Side-chain substitutions in a minibinder against a fructose-specific IIA component

The target, a fructose-specific phosphotransferase system IIA component from Gemmatimonadota, has the sequence MLLNELLTPERVRVPLRGGSKQDLLQELVALLHDQGAVADAEGVLASVRQREELLSTGVGSGVAIPHGKSNSVPELVMAAGVTREPVDFDSLDGQPVRLMFLLVGPENAAGQHVKALSRISRMVRRDGFRERLVAAQSADEFMALLAEAEAL

The starting design, a 64-residue minibinder, has the sequence MERSEVERLLEEIMRSENFFDAFVLVEAFEQLASRDDSPESQRAIREVFDFFRRLYREYLARNR

Predicted starting complex, target first:
């Protein structure tokens, strides 16, 4: 499963409007809800927040990958974006976040969930790629960068 | 996957400073362990997450 298959430009926001960790989580879930991918926005947001309480998904280097499980979501879906300013996300390396990927799917999609996390991880480790995504000026540019990276 | 084996693998991965791969391993453990909704599984998840958090911070301190 390619990341291009989980995202559309309508599920990407550049820049994200939220100024705090909690606002950003809500904004990304709302983006999926507004696009019809998530019917139970409140339940999904609660699941994402509960997971975040166990261990921050601010993995490091300005990247956060919040995620949650909900059986009200029929398949794995993703939203993504770049924050307007660096945002404190309680990240594991103590650095603020600029680049976010939200993953939500049913409990039985665990394998797909791990595959998506692994693909994001490999992509953002490439030299300079995080910086290119952060510099994107639009959702379309963001998506083009992702498509280019997955073609390699 | 046993908790002790995951922690051993985490230490190995973190020695190469591959923080994203370590994060993926921890998440894979959580996904597998959460299939069993027992208190024991939930505790194991928290303990692995706490171990990873501490290990990450130790490696950051070494590289300052």
């Amino acid at each position: 499963m390619l990341l291009n298959e989980l995202l559309t430009p309508e599920r990407v926001r550049v820049p994200l409007r939220g100024g705090s960790k909690q606002d950003l989580l809500q904004e990304l879930v709302a983006l999926l809800h507004d696009q019809g991918a998530v019917a139970d926005a409140e339940g999904v947001l609660a699941s994402v927040r509960q997971r975040e309480e166990l261990l921050s998904t601010g993995v490091g280097s300005g990247v956060a990958i919040p995620h949650g499980k909900s059986n009200s979501v029929p398949e794995l879906v993703m939203a993504a974006g770049v924050t307007r300013e660096p945002v404190d996300f309680d990240s594991l390396d103590g650095q603020p976040v600029r680049l976010m990927f939200l993953l939500v799917g049913p409990e039985n999609a665990a394998g797909q969930h791990v595959k998506a996390l692994s693909r994001i991880s490999r992509m953002v480790r490439r030299d300079g790629f995080r910086e290119r995504l952060v510099a994107a000026q639009s959702a379309d540019e963001f998506m083009a960068l992702l498509a280019e990276a997955e073609a390699l | 996957m046993e908790r002790s084996e995951v922690e051993r693998l985490l230490e190995e991965i973190m020695r190469s400073e591959n923080f994203f791969d370590a994060f993926v391993l921890v998440e894979a453990f959580e996904q597998l362990a959460s299939r069993d909704d027992s208190p024991e599984s939930q505790r194991a998840i928290r303990e692995v997450f706490d171990f990873f958090r501490r290990l990450y911070r130790e490696y950051l301190a070494r590289n300052r």

The binder meets the target mainly through its second and third helices. The second runs from target V59, V63 and R125, past L117 and H67, to A110, H113 and K69. The third lies against target R51, L54, L55, L92 and D93. Nothing here has been assayed: all structures and effects on binding are a model's predictions. Each candidate is compared with the reference, the best design up to that point.

There is reason to expect that Q31M makes binding stronger. The glutamine, in the second helix, rests against target A110, H113 and V114. Methionine keeps A110 and H113, while binder F23 gains target I65. A flexible nonpolar chain probably suits this largely nonpolar patch better than an amide does. Q31M enters the reference.

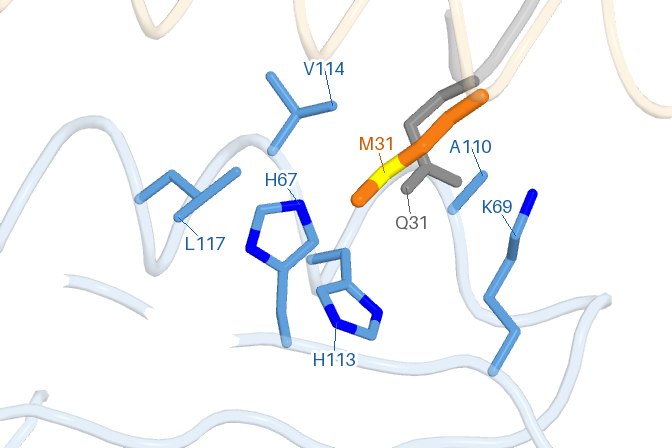
Q31M beside target A110, H113 and V114, with the old side chain gray, the new one orange and target residues blue. The close-ups each come from a single predicted structure, whose polar contacts are dashed; the discussion ignores those that don't recur across predictions.

Owing to N18L/E27G, the complex is predicted to weaken greatly. Leucine at loop position 18 loses the hydrogen bond to target R125. Glycine in the second helix gives up a salt bridge to target R51 and a hydrogen bond to H67, and only grazes L117. The binder also settles differently. Glycine both empties the site and tends to destabilize helices, though either substitution could contribute. The reference stands.

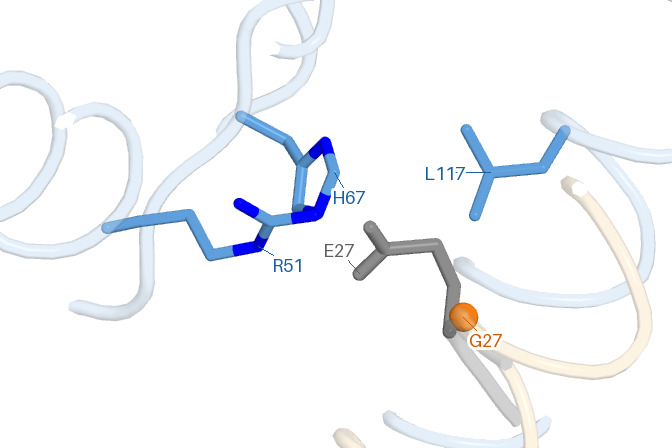
E27G with target R51, H67 and L117.

The F20V/F49L variant shows far poorer predicted binding. In the reference, F20 of the second helix lies among target V59, V63, S121, V124 and R125, and F49 of the third covers R51, L54 and L55. With both rings replaced by smaller side chains, the binder cannot be placed reliably, perhaps because too little nonpolar surface is buried. Both phenylalanines stay.

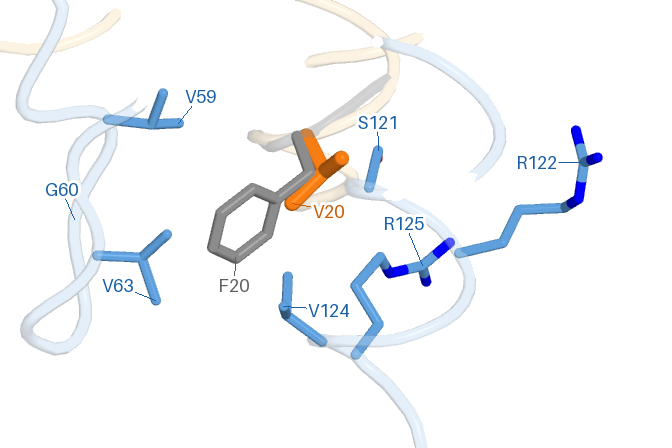
F20V, superimposed on the reference pose, near target V59, V63, V124 and R125.

The predicted outcome of F19L/L60A for engagement of the target is a loss. F19 only brushes target V59, and L60, late in the third helix, touches target D93. Neither replacement keeps a lasting contact, and binder F20 loses target V63. These peripheral residues may help seat their neighbors, and the reference retains them.

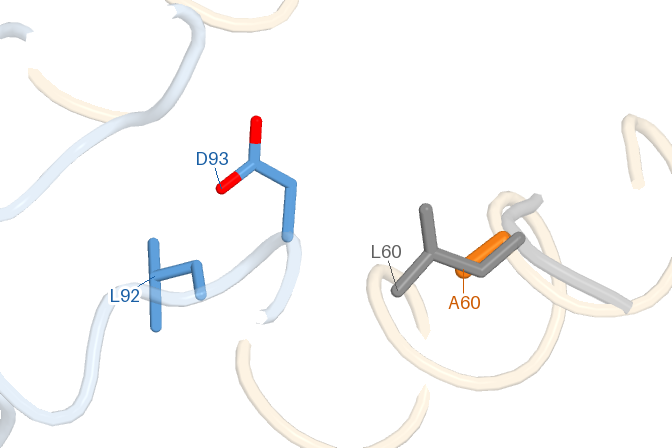
L60A with target L92 and D93.

The complex formed with the binder bearing E27T/R53Q is predicted to be tighter than with the reference. Threonine gives up the glutamate's bonds to target R51 and H67 but still lies against H67 and L117. Glutamine, in the third helix, touches target L55 as arginine did. Binder F23 trades target I65 for H67, and N18 closes against R125. The salt bridge is evidently dispensable, and a compact residue may fit better at 27, but the credit cannot be divided. Both substitutions are carried forward.

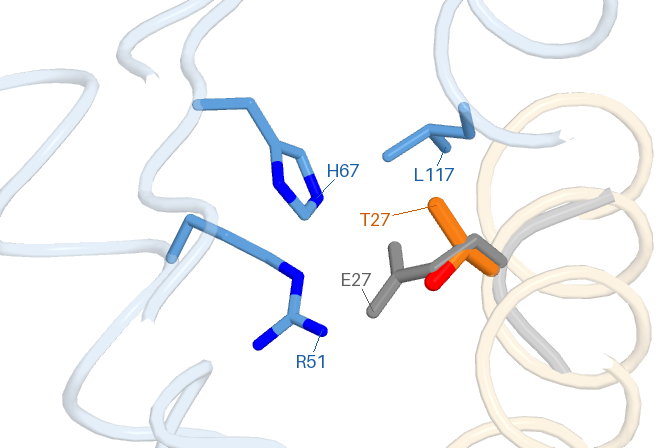
E27T with target R51, H67 and L117.

There is reason to expect that F49E/F52M makes binding much weaker. These third-helix rings share target L55, with F52 also reaching L92, and the candidate has no dependable docked arrangement. A carboxylate beside the target's leucines and a flexible chain in place of a ring plausibly disrupt this hydrophobic patch. The candidate is set aside.

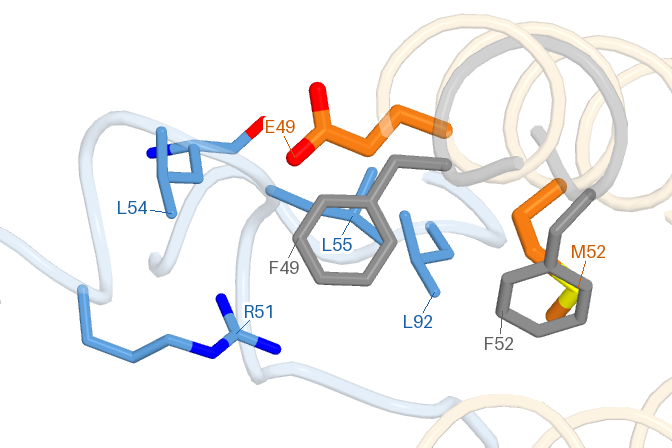
F49E/F52M, superimposed on the reference pose, with target R51, L54, L55 and L92.

Owing to F49Y/F52S, the complex is expected to weaken sharply. Tyrosine preserves a ring at 49, but serine is too short and polar to replace F52 between target L55 and L92. No convincing placement emerges. Loss of the ring at 52 is a reasonable suspect, although it is not tested alone. The reference is unchanged.

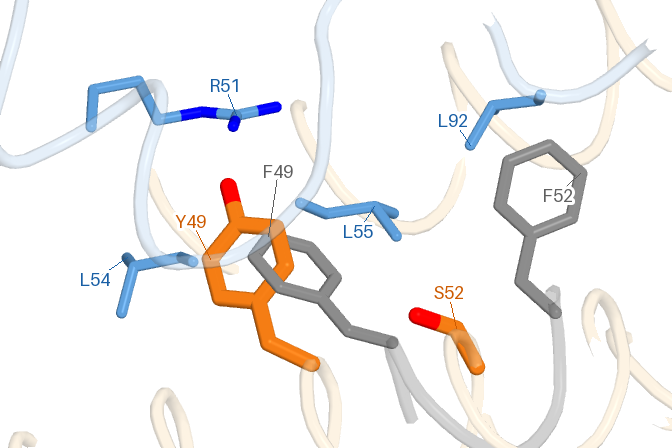
F49Y/F52S with target R51, L54, L55 and L92.

The T27I variant shows poorer predicted binding. Isoleucine touches target H67 and L117 just as threonine does, but binder F23 loses H67, N18 loses its close fit against R125, and S34 loses its hydrogen bond to K69. A new salt bridge from binder E30 to target R51 does not compensate. The bulkier branch may nudge the helix out of position, so threonine stays.

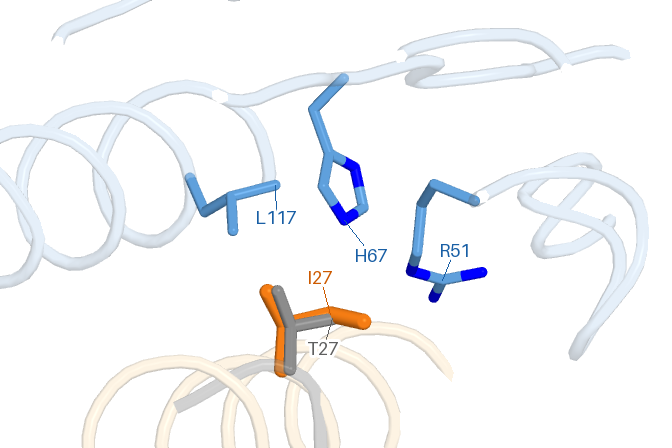
T27I with target R51, H67 and L117.

The expected outcome of F23Y/F49Y for engagement of the target is a loss. F23, in the second helix, contacts target T57, V59 and H67. Tyrosine there adds hydrogen bonds to H67 and the I65 backbone, while Y49 keeps its neighbors and bonds to target R51. The contacts do not explain the decline, though stripping water from the hydroxyls may cost more than these bonds return. Neither tyrosine is adopted.

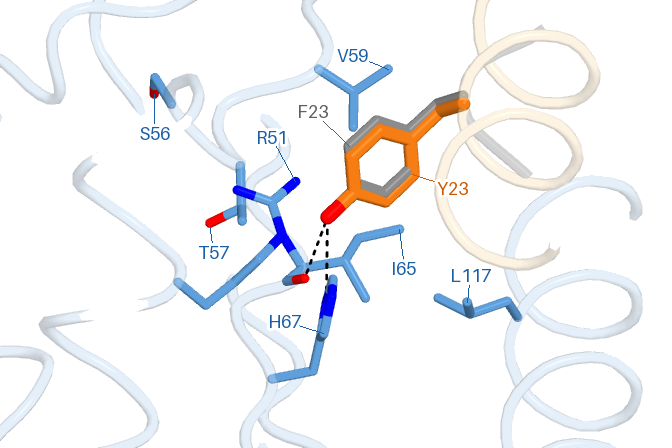
F23Y with target T57, V59, I65, H67 and L117.

With the binder bearing M31N/S34W, the complex is predicted to be looser than with the reference. Asparagine reaches target A110 but no longer H113, and tryptophan leans on target K69 where serine formed a hydrogen bond. Binder E30 gains bonds to target R51 and H67, without rescuing the candidate. The result is consistent with a preference for a long nonpolar residue at 31, though tryptophan may share the blame. Both are dropped.

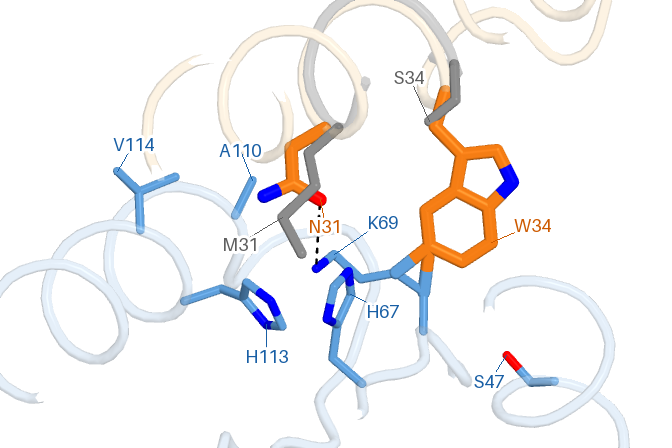
M31N/S34W with target K69, A110 and H113.

There is reason to expect that F20L/F49S makes binding weaker. Leucine holds target V59, S121 and R125 but misses V63 and V124, and serine retains only L54. Binder F23 and I45 pick up target L55 and L54, respectively, which may soften the loss. The binder can thus dock without either ring, but covers their sites less fully. The reference is kept.

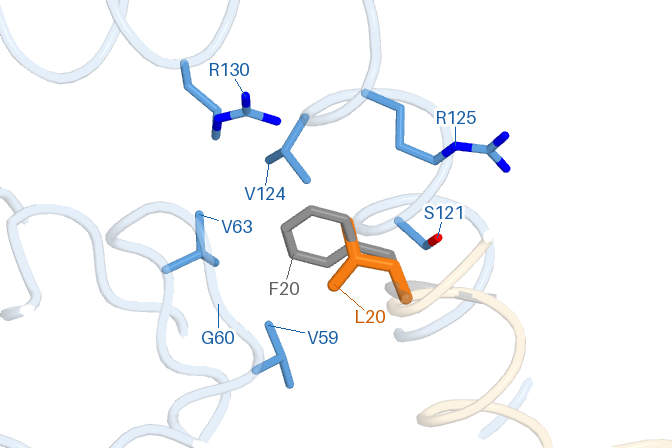
F20L with target V59, V63, S121, V124 and R125.

Owing to F23L/Q53M, the complex is predicted to weaken severely. Leucine removes the ring that meets target T57, V59 and H67, and methionine replaces the amide beside target L55. The binder's position becomes uncertain. Since both arginine and glutamine serve at 53, the ring seems the likelier cause, but this is an inference. Neither change is retained.

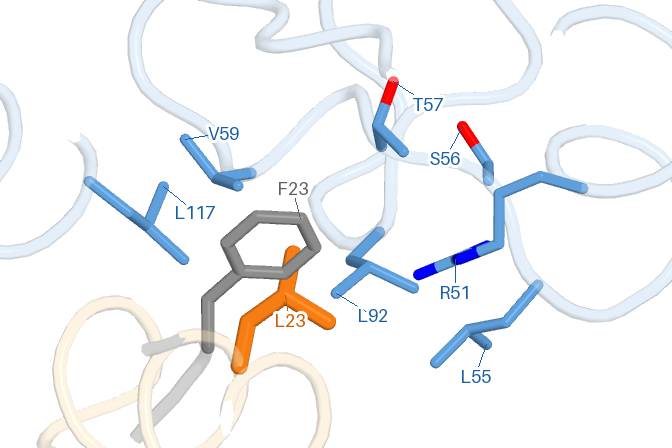
F23L with target T57, V59 and L117.

The E30P/F49M variant shows much poorer computed binding. Proline removes the salt bridge to target K69 and puts a residue with no backbone amide hydrogen inside the second helix. Methionine replaces the ring over target R51, L54 and L55. No reliable complex is obtained, possibly because the helix is distorted, and the reference stands.

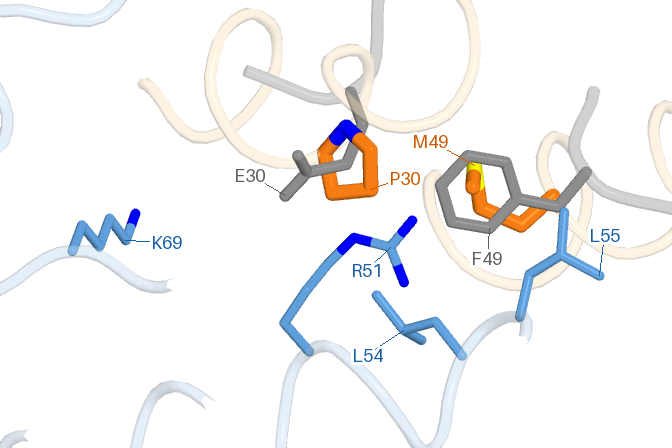
E30P/F49M with target R51, L54, L55 and K69.

The predicted outcome of F20P/E30Q for engagement of the target is a large loss. Proline keeps only target R125 from the pocket that F20 fills, and glutamine exchanges the K69 salt bridge for contact with target L54. Binder D21 also loses its hydrogen bond to target S121, and F23 loses H67. The vacated pocket probably matters most. The candidate is discarded.

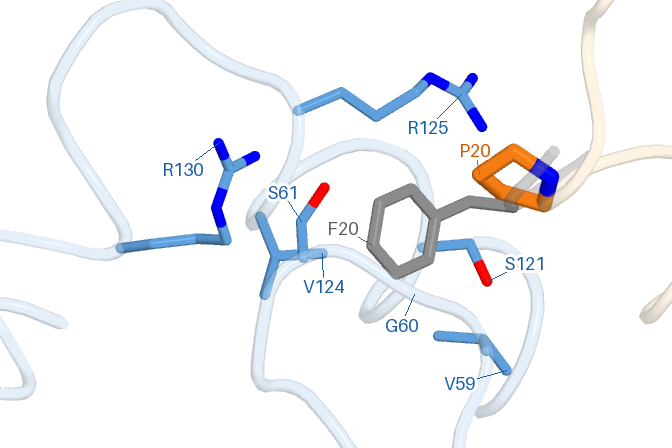
F20P with target V59, S121, V124 and R125.

The complex formed with the binder bearing E30Y is predicted to be about as tight as with the reference. Tyrosine abandons the salt bridge to target K69 and lies against R51 and L54 instead. Either the new contacts offset the loss or the bridge contributes little, which suggests that the preceding two candidates suffer from more than the missing charge. Glutamate remains in the reference.

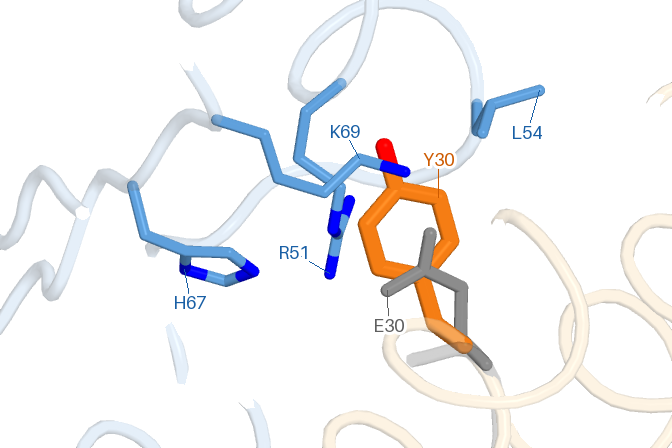
E30Y with target R51, L54, H67 and K69.

There is reason to expect that F20R/F49Y makes binding far weaker. Arginine brings a positive charge to a pocket formed by target valines and R125, and no trustworthy placement is found. Because Y49 still permits docking when paired with Y23, the arginine is the more probable culprit. The reference is unchanged.

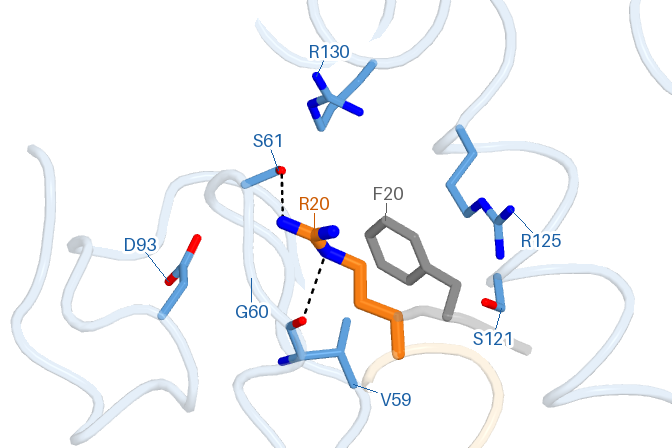
F20R with target V59, S121 and R125.

Owing to N18E/A28E, the complex is predicted to strengthen. Glutamate at 18 turns the hydrogen bond to target R125 into a salt bridge, joining binder D21 at that arginine. E28, in the second helix, touches target V114 as alanine did, while binder V24 loses target S118. Charge pairing offers the simplest explanation, although the substitutions are not separated. Both enter the reference.

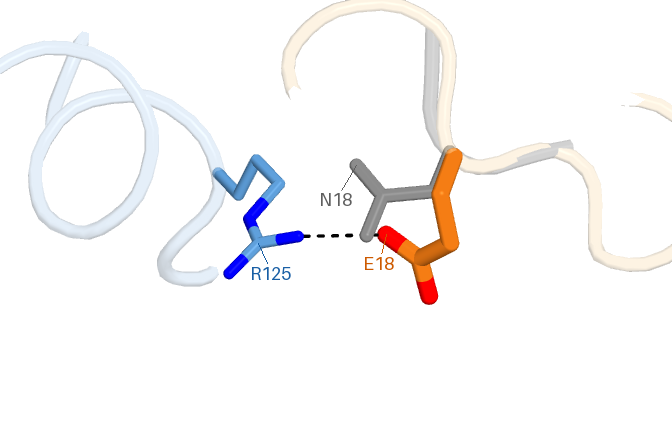
N18E with target R125.

The V24L/L60H variant shows far poorer predicted binding. Leucine, in the second helix, extends beyond target L117 to S118 and S121, while histidine fails to hold target D93. Binder F20 loses target V63, and both F23 and T27 lose H67. The larger residue at 24 may prop the helix away from the target, though the change at 60 could also contribute. Neither is kept.

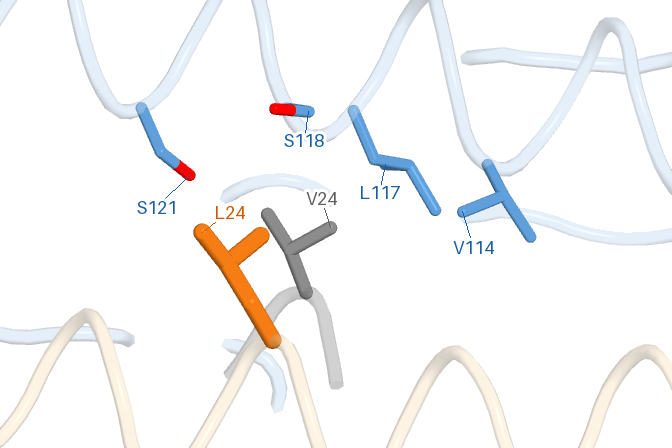
V24L with target V114, L117, S118 and S121.

The best design overall carries N18E/E27T/A28E/Q31M/R53Q. It is predicted to bind far better than the starting design, and its interface is modelled with confidence.

Its sequence is MERSEVERLLEEIMRSEEFFDAFVLVTEFEMLASRDDSPESQRAIREVFDFFQRLYREYLARNR

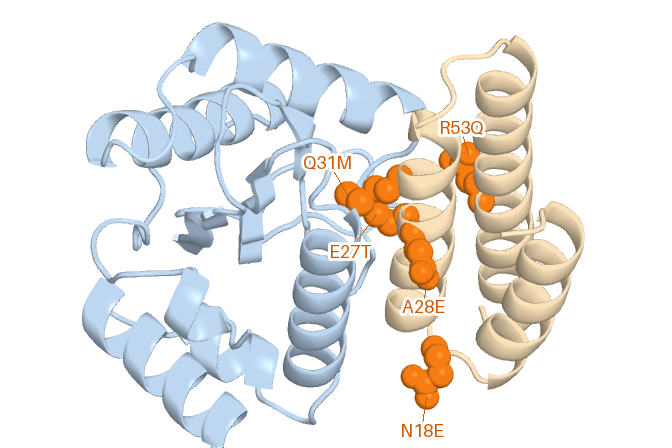
The final complex, with the target pale blue, the binder pale orange and side chains that differ from the start as orange spheres.

The predictions favor an interface built on phenylalanines: binder F20 in the pocket of target V59, V63 and V124, F23 against T57, V59 and H67, and F49 and F52 around L55. Every candidate that replaces one fares worse, although always with another substitution present. Binder Y56 and L60, beside target D93, extend this surface, though Y56 is never varied.

Around the rings, the predictions favor compact residues facing target L117, valine at 24 and threonine at 27, and methionine at 31 against target A110 and H113. Acidic residues at 18 and 21 complement target R125, and serine at 34 bonds to target K69. The accompanying E28 and Q53 are of uncertain individual value, and position 30 accepts glutamate or tyrosine. The changes to avoid are shrinking or charging the aromatic positions, adding bulk at 24 or 27, and placing glycine or proline in the second helix. Extra hydrogen bonds and salt bridges do not by themselves improve predicted binding, and appear useful only where the nonpolar fit is preserved.